# Editing a minibinder against an Actinomycetes zinc-finger

The target is a zinc-finger transcription factor from Actinomycetes, possibly a single domain of it.

Target sequence: MMWLVECPLWDQGLVRPLLTEAGDIVLMCDSCTTVWCGPDDVESESYSQPAGPDWDTGCGSHVKPGTTKWADMDDVRKAGWGELEWHAG

Starting binder sequence: GPPSPAERIYNIGLKNGAKSVEELMKRLVKKAEEKNVKPELPTKVLEDKNYSIWLRKDGDGYVVYLVDKNGNMRGFPDLKSVKESLERWLRKQ

Modelled complex:
């Protein structure tokens, strides 16, 4: 698995890249499900906590059933985030 | 601080008699199969007094939701990531 940083909101959570239906990447904690739009936002209060099975991320995209996946390195590179310091878990 | 959504899933498992994260994952899959969970809408598979676990079919796996008394949902893309989160959390306890 890939992750960027430890979750600032939840002990032991990892902030991981999530591929949206639109092909964009958002960042999501795998323990508390908080979503950030980009890496610069993770240490800020600029986040959302999705509700419902099809939710608006607040980032111009939706997390939708049937297409929601943790992103891999190819996905993050296509989104322009390949140069970030990703960790392997 | 308060338990994470993943920790609450674990606590529901304990209250329903699961003795490990692995057993909890197997029970959730078994319940989903028994209820013939579909891709269209989440289906409740387990609960305690305050929260419920709902699954929705997604390919060969399931999207996982934790639902509170007010109907608010916190979603996880798959059961594998819930299992990983809980195993990581338990190693630190």
């Amino acid at each position: 698995m890939m992750w960027l940083v430890e979750c600032p909101l939840w002990d032991q959570g990892l902030v991981r890249p999530l591929l949206t239906e639109a092909g964009d990447i958002v960042l999501m904690c795998d323990s508390c499900t908080t979503v950030w739009c980009g890496p610069d936002d993770v240490e800020s209060e600029s986040y959302s906590q999705p509700a419902g099975p099809d939710w608006d991320t607040g980032c111009g995209s939706h997390v939708k059933p049937g297409t929601t996946k943790w992103a891999d390195m190819d996905d993050v590179r296509k989104a322009g985030w390949g140069e970030l310091e990703w960790h392997a878990g | 601080g308060p338990p994470s959504p993943a920790e609450r899933i674990y606590n529901i498992g304990l209250k329903n008699g699961a003795k490990s994260v692995e057993e909890l994952m197997k029970r959730l899959v078994k319940k989903a199969e028994e209820k013939n969970v579909k891709p269209e809408l989440p289906t409740k598979v387990l609960e305690d007094k305050n929260y419920s676990i709902w699954l929705r079919k997604d390919g060969d796996g399931y999207v996982v939701y934790l639902v509170d008394k007010n109907g608010n949902m916190r979603g996880f893309p798959d059961l594998k990531s819930v299992k990983e989160s809980l195993e990581r959390w338990l190693r630190k306890q």

Every structure and outcome here is a computed prediction, and none has been tested by experiment.

## Helix 3 and the binder's amino-terminal end

Should the binder carry p.Arg88Glu, its predicted affinity for the target will fall sharply. In helix 3, the binder's Arg88 forms a salt bridge with target Asp30, hydrogen-bonds to the backbone of target Gln12 and lies against target Leu14. The mutant cannot be placed reliably on the target, probably because glutamate cannot donate that hydrogen bond and repels Asp30. The starting design remains the running best.

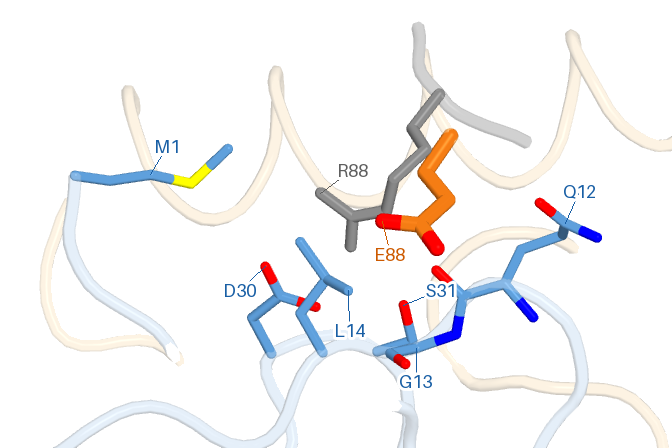
The edit p.Arg88Glu, overlaid on the earlier pose near target Gln12, Leu14 and Asp30, with the old side chain gray, the new one orange and target residues blue. Dashes in these pictures mark polar contacts in a single prediction; a bond that most other predictions lack is treated as absent in the text.

Under p.Glu7Arg, p.Tyr65Leu and p.Glu84Gln, predicted affinity holds about steady. In helix 3, Gln84 replaces a salt bridge to target Arg16 with a hydrogen bond, and in strand 3, Leu65 touches target Pro53 as the tyrosine does. In helix 1, Arg7 gives up a faint contact with target Trp10. The main contacts survive in altered form, which may explain the tie. These edits are not kept.

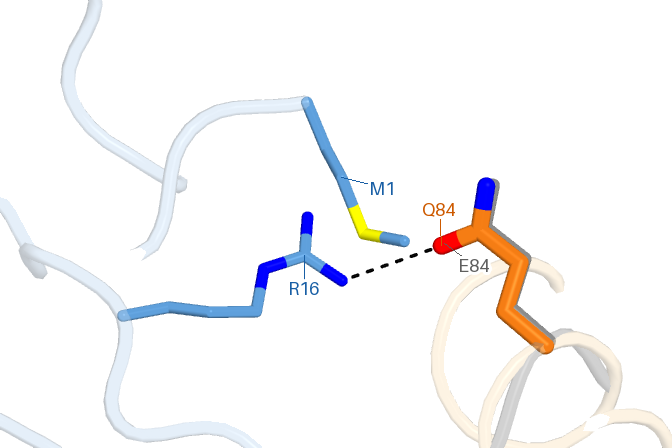
The edit p.Glu84Gln beside target Met1 and Arg16.

The complex between the target and the p.Pro3Glu, p.Lys92Glu variant is predicted to bind far less tightly than the running best. Before the edits, Pro3 in the binder's opening loop grazes target Trp10, and Lys92 in helix 3 rests on target Gln12. Afterward, no dependable pose emerges. Added negative charge may suit this region poorly, given the target's Asp11 and Asp30, but either edit could be responsible.

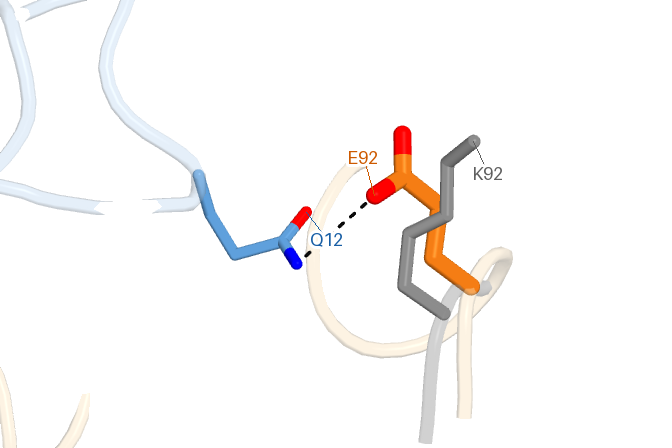
The edit p.Lys92Glu beside target Gln12.

## The sheet and the helices around target Asp30 and Ser31

Should the binder carry p.Arg56Val, p.Phe76Glu and p.Asp78Glu, its modelled affinity will drop steeply. In the running best, Arg56 in strand 2 meets target Pro65, Phe76 in strand 4 covers target Ser31 and Thr33, and the loop residue Asp78 brushes target Trp70. The mutant's position is uncertain. Trading an aromatic ring for a charge at 76 is a plausible cause, since burying a carboxylate is costly, although that edit is not tested alone.

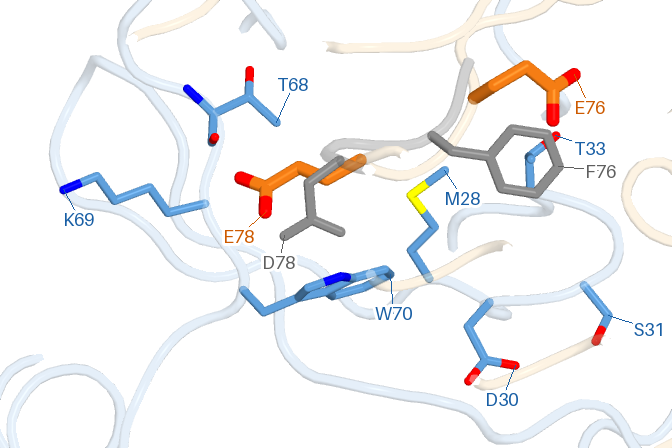
The edits p.Phe76Glu and p.Asp78Glu, overlaid on the earlier pose near target Ser31, Thr33 and Trp70.

Under p.Ala6Gly, p.Glu84Met and p.Ser85Met, predicted affinity goes down a long way. The binder's Ala6, in helix 1, sits against target Ser31 and shares a backbone hydrogen bond with it. In helix 3, Glu84 pairs with target Arg16, while Ser85 touches target Asp30 and hydrogen-bonds to Ser31. The mutant has no trustworthy pose. Methionine cannot reproduce those polar contacts and glycine tends to loosen helices, so several losses may combine.

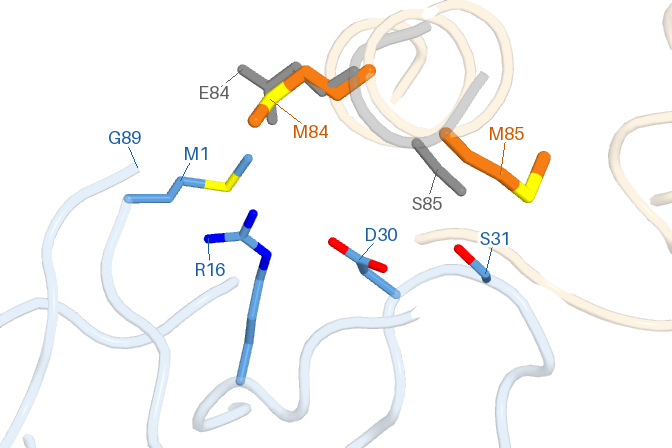
The edits p.Glu84Met and p.Ser85Met near target Arg16, Asp30 and Ser31.

The complex with the p.Glu7Asp, p.Arg88Gln variant is expected to bind much less tightly than the running best. No reliable arrangement of the two chains is found. The binder's Glu7 has only a marginal contact to lose, so suspicion falls on position 88, where glutamine is shorter than arginine and has no charge to offer target Asp30.

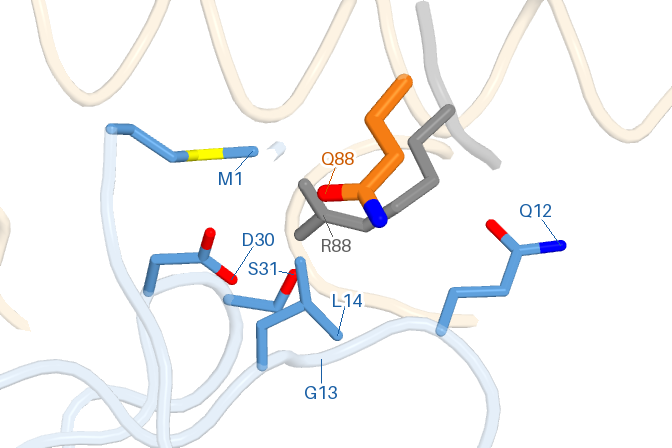
The edit p.Arg88Gln near target Gln12, Leu14 and Asp30.

## Helix 1 and the loop before it

Should the binder carry p.Glu7Gln, its predicted affinity will rise. The binder's Glu7 skims target Trp10, whereas Gln7 lightly touches target Asp11 and Ser31. Elsewhere, binder Ser4 gains a hydrogen bond to Ser31 as binder Ser85 loses one, and binder Tyr65 gains contact with target Trp55 and a hydrogen bond to the backbone of target Pro53. Removing a negative charge near Asp11 while staying polar may be what helps. This mutant becomes the running best.

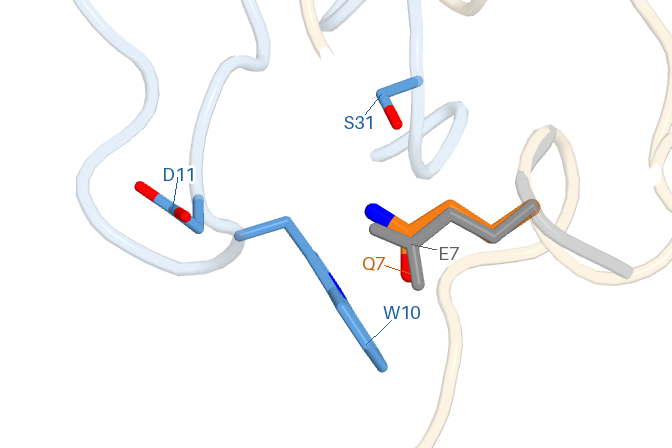
The edit p.Glu7Gln near target Trp10, Asp11 and Ser31.

Under p.Gln7Met, computed affinity goes down. Methionine makes no lasting contact in place of the light ones with target Asp11 and Ser31, although binder Ser85 recovers its hydrogen bond to Ser31. Since methionine is also uncharged, neutrality alone seems insufficient, and an amide may better suit this polar edge. Gln7 stays.

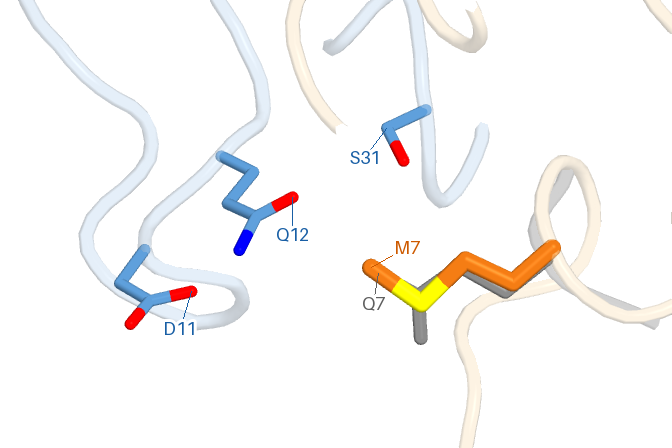
The edit p.Gln7Met near target Asp11, Gln12 and Ser31.

The complex with the p.Ser4Asp, p.Ser81Thr, p.Ser85Leu variant is predicted to bind far less tightly than the running best. Each of these binder serines makes a hydrogen bond: Ser4 in the opening loop to target Ser31, and Ser81 and Ser85 in helix 3 to target Trp70 and the backbone of target Asp30, respectively. The mutant settles into no clear pose. Larger side chains may crowd these close contacts, but their separate effects are unknown.

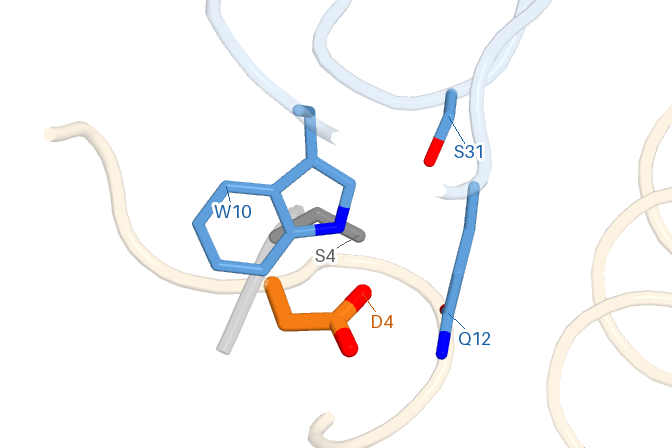
The edit p.Ser4Asp near target Trp10, Gln12 and Ser31.

## The strands and their neighboring helices

Should the binder carry p.Met73Val, p.Arg88Ser and p.Lys92Ser, its expected affinity will fall greatly. In strand 4, the binder's Met73 lies over target Gly52 and Pro53, with a backbone hydrogen bond to Gly52. The mutant's placement is unreliable. All the replacements are shorter, and serines at 88 and 92 probably cannot span the distance to target Gln12 and Asp30, so valine's own effect remains open.

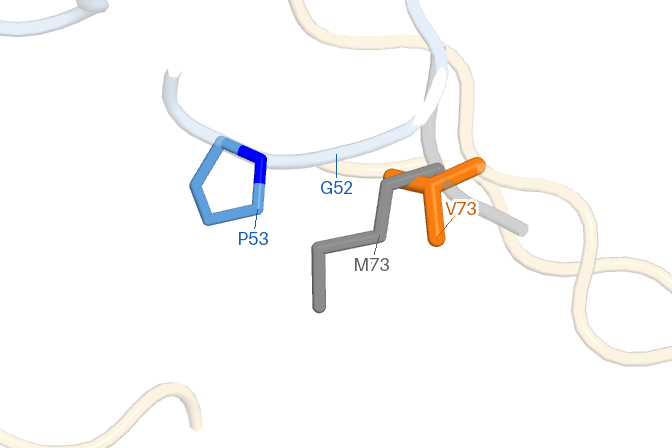
The edit p.Met73Val beside target Gly52 and Pro53.

Under p.Pro5Leu, predicted affinity goes down sharply. At the start of helix 1, the binder's Pro5 touches target Cys32. Leucine keeps that contact, adds target Thr33 and makes a backbone hydrogen bond with target Ser31. Other hydrogen bonds appear too, but binder Ser4 and Ala6 lose contacts with Ser31, and binder Ser85 loses its bond to the target Asp30 backbone. This reshuffling does not clearly explain so large a drop. Proline's rigidity may help position its neighbors.

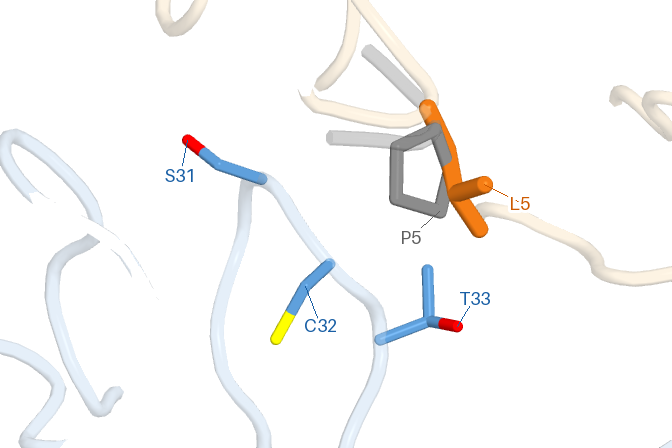
The edit p.Pro5Leu near target Ser31, Cys32 and Thr33.

The complex with the p.Ala6Thr, p.Ser85Val, p.Arg88Gln variant is modelled as binding much less tightly than the running best. The binder's Thr6 adds a hydrogen bond to target Ser31, but Val85 loses the one to the target Asp30 backbone. Gln88 only grazes target Met1 and Leu14, giving up both the Asp30 salt bridge and the bond to target Gln12. The polar losses along helix 3 probably outweigh the gain in helix 1.

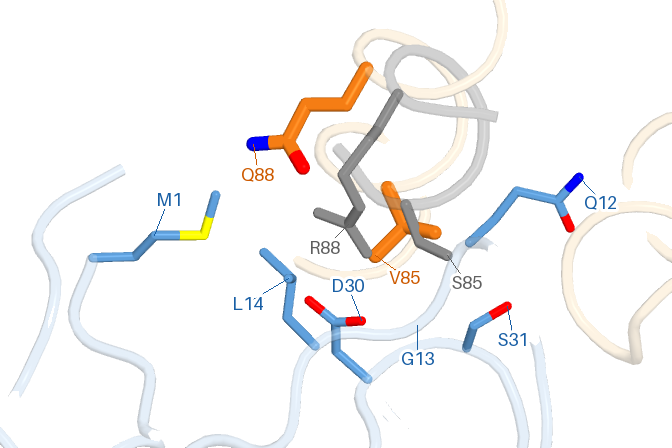
The edits p.Ser85Val and p.Arg88Gln near target Gln12, Leu14, Asp30 and Ser31.

Should the binder carry p.Asp58Gly, p.Val63Pro and p.Glu84Leu, its predicted affinity will fall steeply. The edits remove Asp58 of strand 2, which hydrogen-bonds to the backbone of target Gly66, and Glu84, the partner of target Arg16. No credible pose remains. Val63 makes no consistent target contact, but proline lacks a backbone NH and could disrupt strand 3, so the fold itself may suffer.

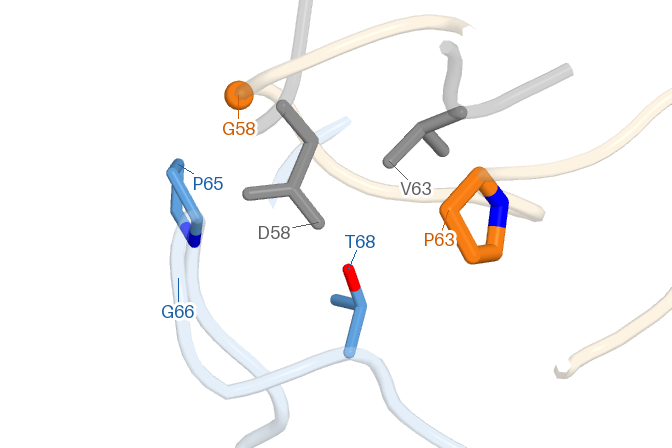
The edits p.Asp58Gly and p.Val63Pro, overlaid on the earlier pose near target Pro65, Gly66 and Thr68.

Under p.Phe76Arg and p.Ser85His, computed affinity goes down by a wide margin. The binder gives up the ring against target Ser31 and Thr33 and the small hydroxyl beside target Asp30, and its position becomes uncertain. Both charges have now been tried at 76, each alongside other edits, and the results are consistent with a preference for a nonpolar residue there.

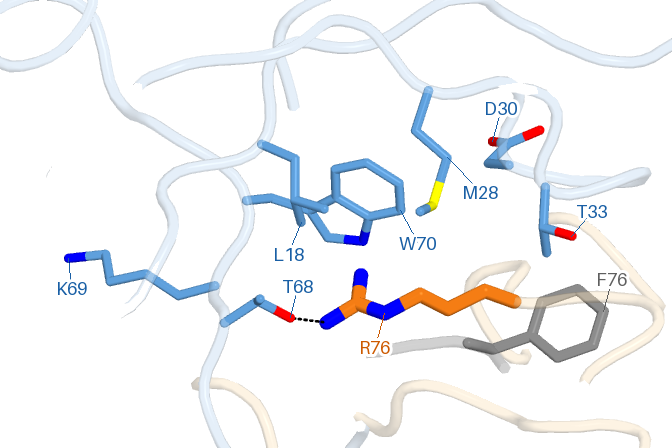
The edit p.Phe76Arg near target Met28, Asp30, Thr33 and Trp70.

## The contacts around target Trp10, Pro65 and Trp70

The complex with the p.Ser4Phe, p.Arg56Glu, p.Lys80Glu variant is predicted to bind far more tightly than the running best. The binder's Phe4 still touches target Trp10 and Ser31, without serine's hydrogen bond. Glu56 loses arginine's bond to the target Pro53 backbone and only brushes target Pro65, while position 80 in helix 3 has no stable contact before or after.

The sheet's contacts also shift. Binder Tyr65 leaves Pro53 to lie against Pro65 and hydrogen-bond to its backbone, binder Val63 joins it there, and binder Asp58 loses its bond to target Gly66. This arrangement may fit better, but no single edit can be credited. All three enter the running best.

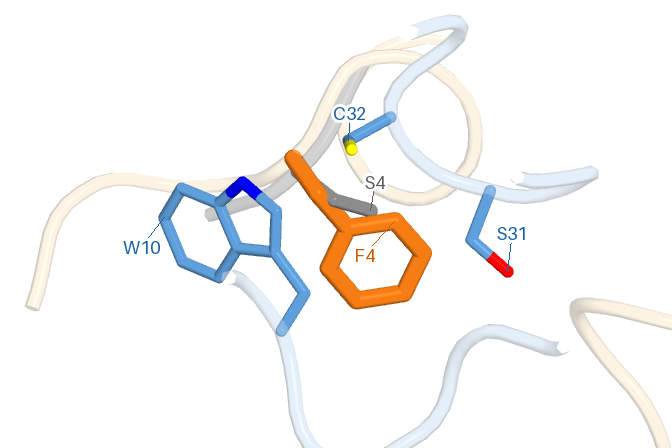
The edit p.Ser4Phe near target Trp10, Ser31 and Cys32.

Should the binder carry p.Pro77Glu, its modelled affinity will fall sharply. In the loop after strand 4, the binder's Pro77 nestles against target Leu18, Met28 and Trp70. Glutamate gains a hydrogen bond to target Thr68 but loses Met28, and the hydrogen bonds from binder Asp78 to Trp70 and from binder Tyr65 to target Pro65 disappear. This hydrophobic patch seems to suit a compact ring better than a flexible, charged side chain.

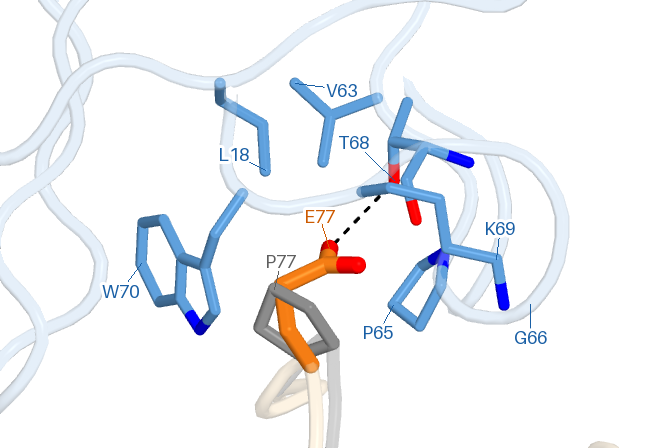
The edit p.Pro77Glu near target Leu18, Thr68 and Trp70.

Under p.Phe4Ser and p.Val63Ala, predicted affinity goes up. The binder's restored Ser4 hydrogen-bonds to both the side chain and backbone of target Ser31 and touches target Trp10 and Cys32, while Ala63 keeps the contact with target Pro65. Target Lys64 now forms a salt bridge with binder Glu56 and a hydrogen bond with binder Tyr65, though binder Ser85 loses its Ser31 contacts. The smaller alanine may let the sheet settle closer, but the two edits are not separated. Both enter the running best, so the earlier gain apparently does not require Phe4.

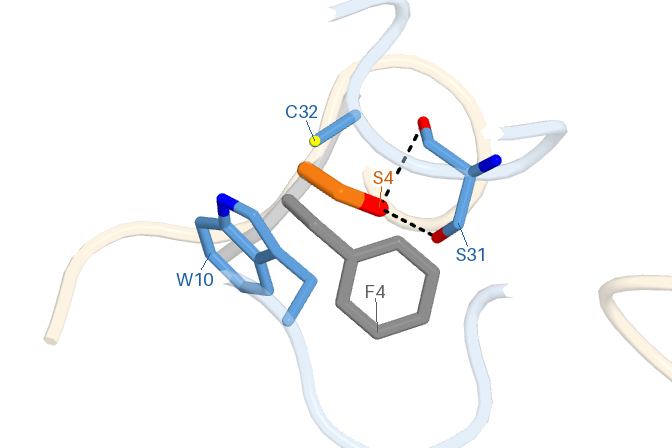
The edit p.Phe4Ser near target Trp10, Ser31 and Cys32.

## Helices 1 and 3 beside target Gln12 and Ser31

The complex with the p.Pro3Tyr, p.Arg88Ile variant is expected to bind far less tightly than the running best. The binder's Tyr3, like proline, hardly reaches target Trp10. Ile88 touches target Met1 and Leu14 but loses the polar links to target Gln12 and Asp30. Binder Lys92 gains a salt bridge with target Glu6, yet neither this nor the nonpolar contact appears to make up for the arginine.

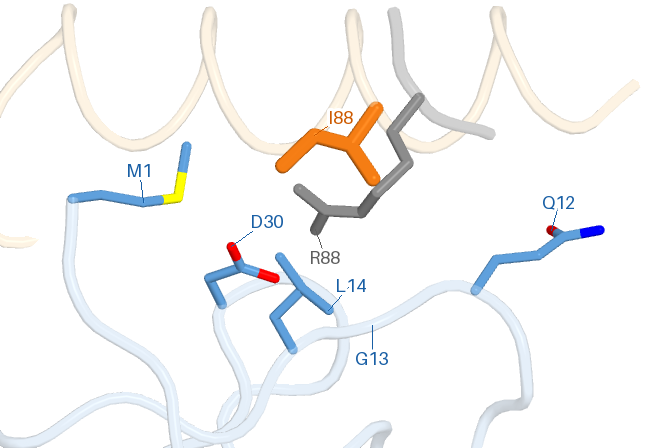
The edit p.Arg88Ile near target Met1, Gln12, Leu14 and Asp30.

Should the binder carry p.Ala6Val, its predicted affinity will hold roughly steady. Valine keeps alanine's contact and backbone hydrogen bond with target Ser31, while binder Ser4 loses some contact with that residue. A backbone bond depends little on the side chain, which may explain the tolerance. Ala6 stays.

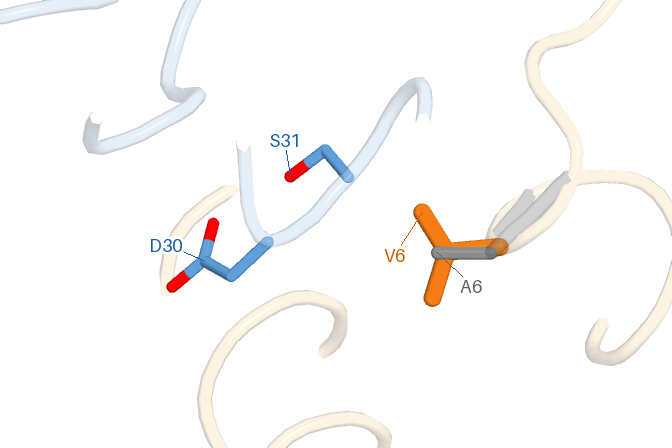
The edit p.Ala6Val beside target Asp30 and Ser31.

## What the target wants from a binder

The best design overall carries p.Glu7Gln, p.Arg56Glu, p.Val63Ala and p.Lys80Glu, with serine back at position 4. Its interface is modelled with confidence, and it is predicted to bind far more tightly than the starting design.

Final binder sequence: GPPSPAQRIYNIGLKNGAKSVEELMKRLVKKAEEKNVKPELPTKVLEDKNYSIWLEKDGDGYAVYLVDKNGNMRGFPDLESVKESLERWLRKQ

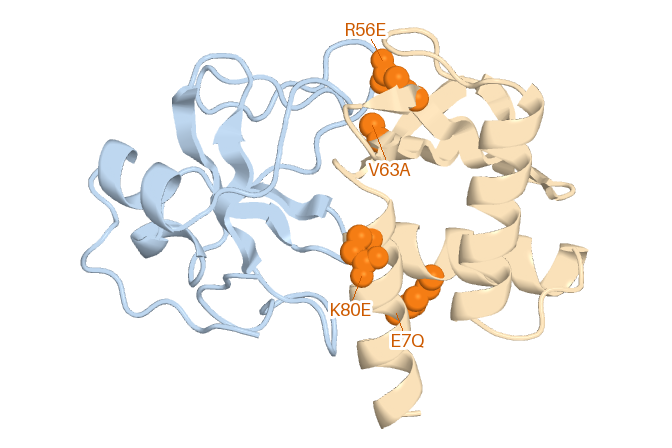
The final complex, with the target pale blue, the binder pale orange and side chains that differ from the start as orange spheres.

The predictions favor a binder that surrounds target residues 30 to 33. In helix 3, Arg88 supplies the charge and reach to join target Asp30 and Gln12, and every mutant replacing it fares much worse. Small polar side chains at binder positions 81 and 85, a hydrogen-bond partner for target Arg16 at 84, and lysine at 92 also appear suitable, though these are tested only in combination.

At the binder's amino-terminal end, the predictions favor proline at 5, alanine or valine at 6 and a neutral amide at 7, with Ser4 hydrogen-bonding to target Ser31. Along strand 4 and the following loop, they favor nonpolar Met73, Phe76 and Pro77, with the clearest evidence for Pro77 against target Leu18 and Trp70. The binder's Glu56, Ala63 and Tyr65 together complement target Lys64 and Pro65.

The changes to avoid, by these predictions, are negative charge facing target Asp30, charged residues at binder positions 76 and 77, bulk at 85, and loss of the prolines at 5 and 77, even when the replacement brings a new hydrogen bond.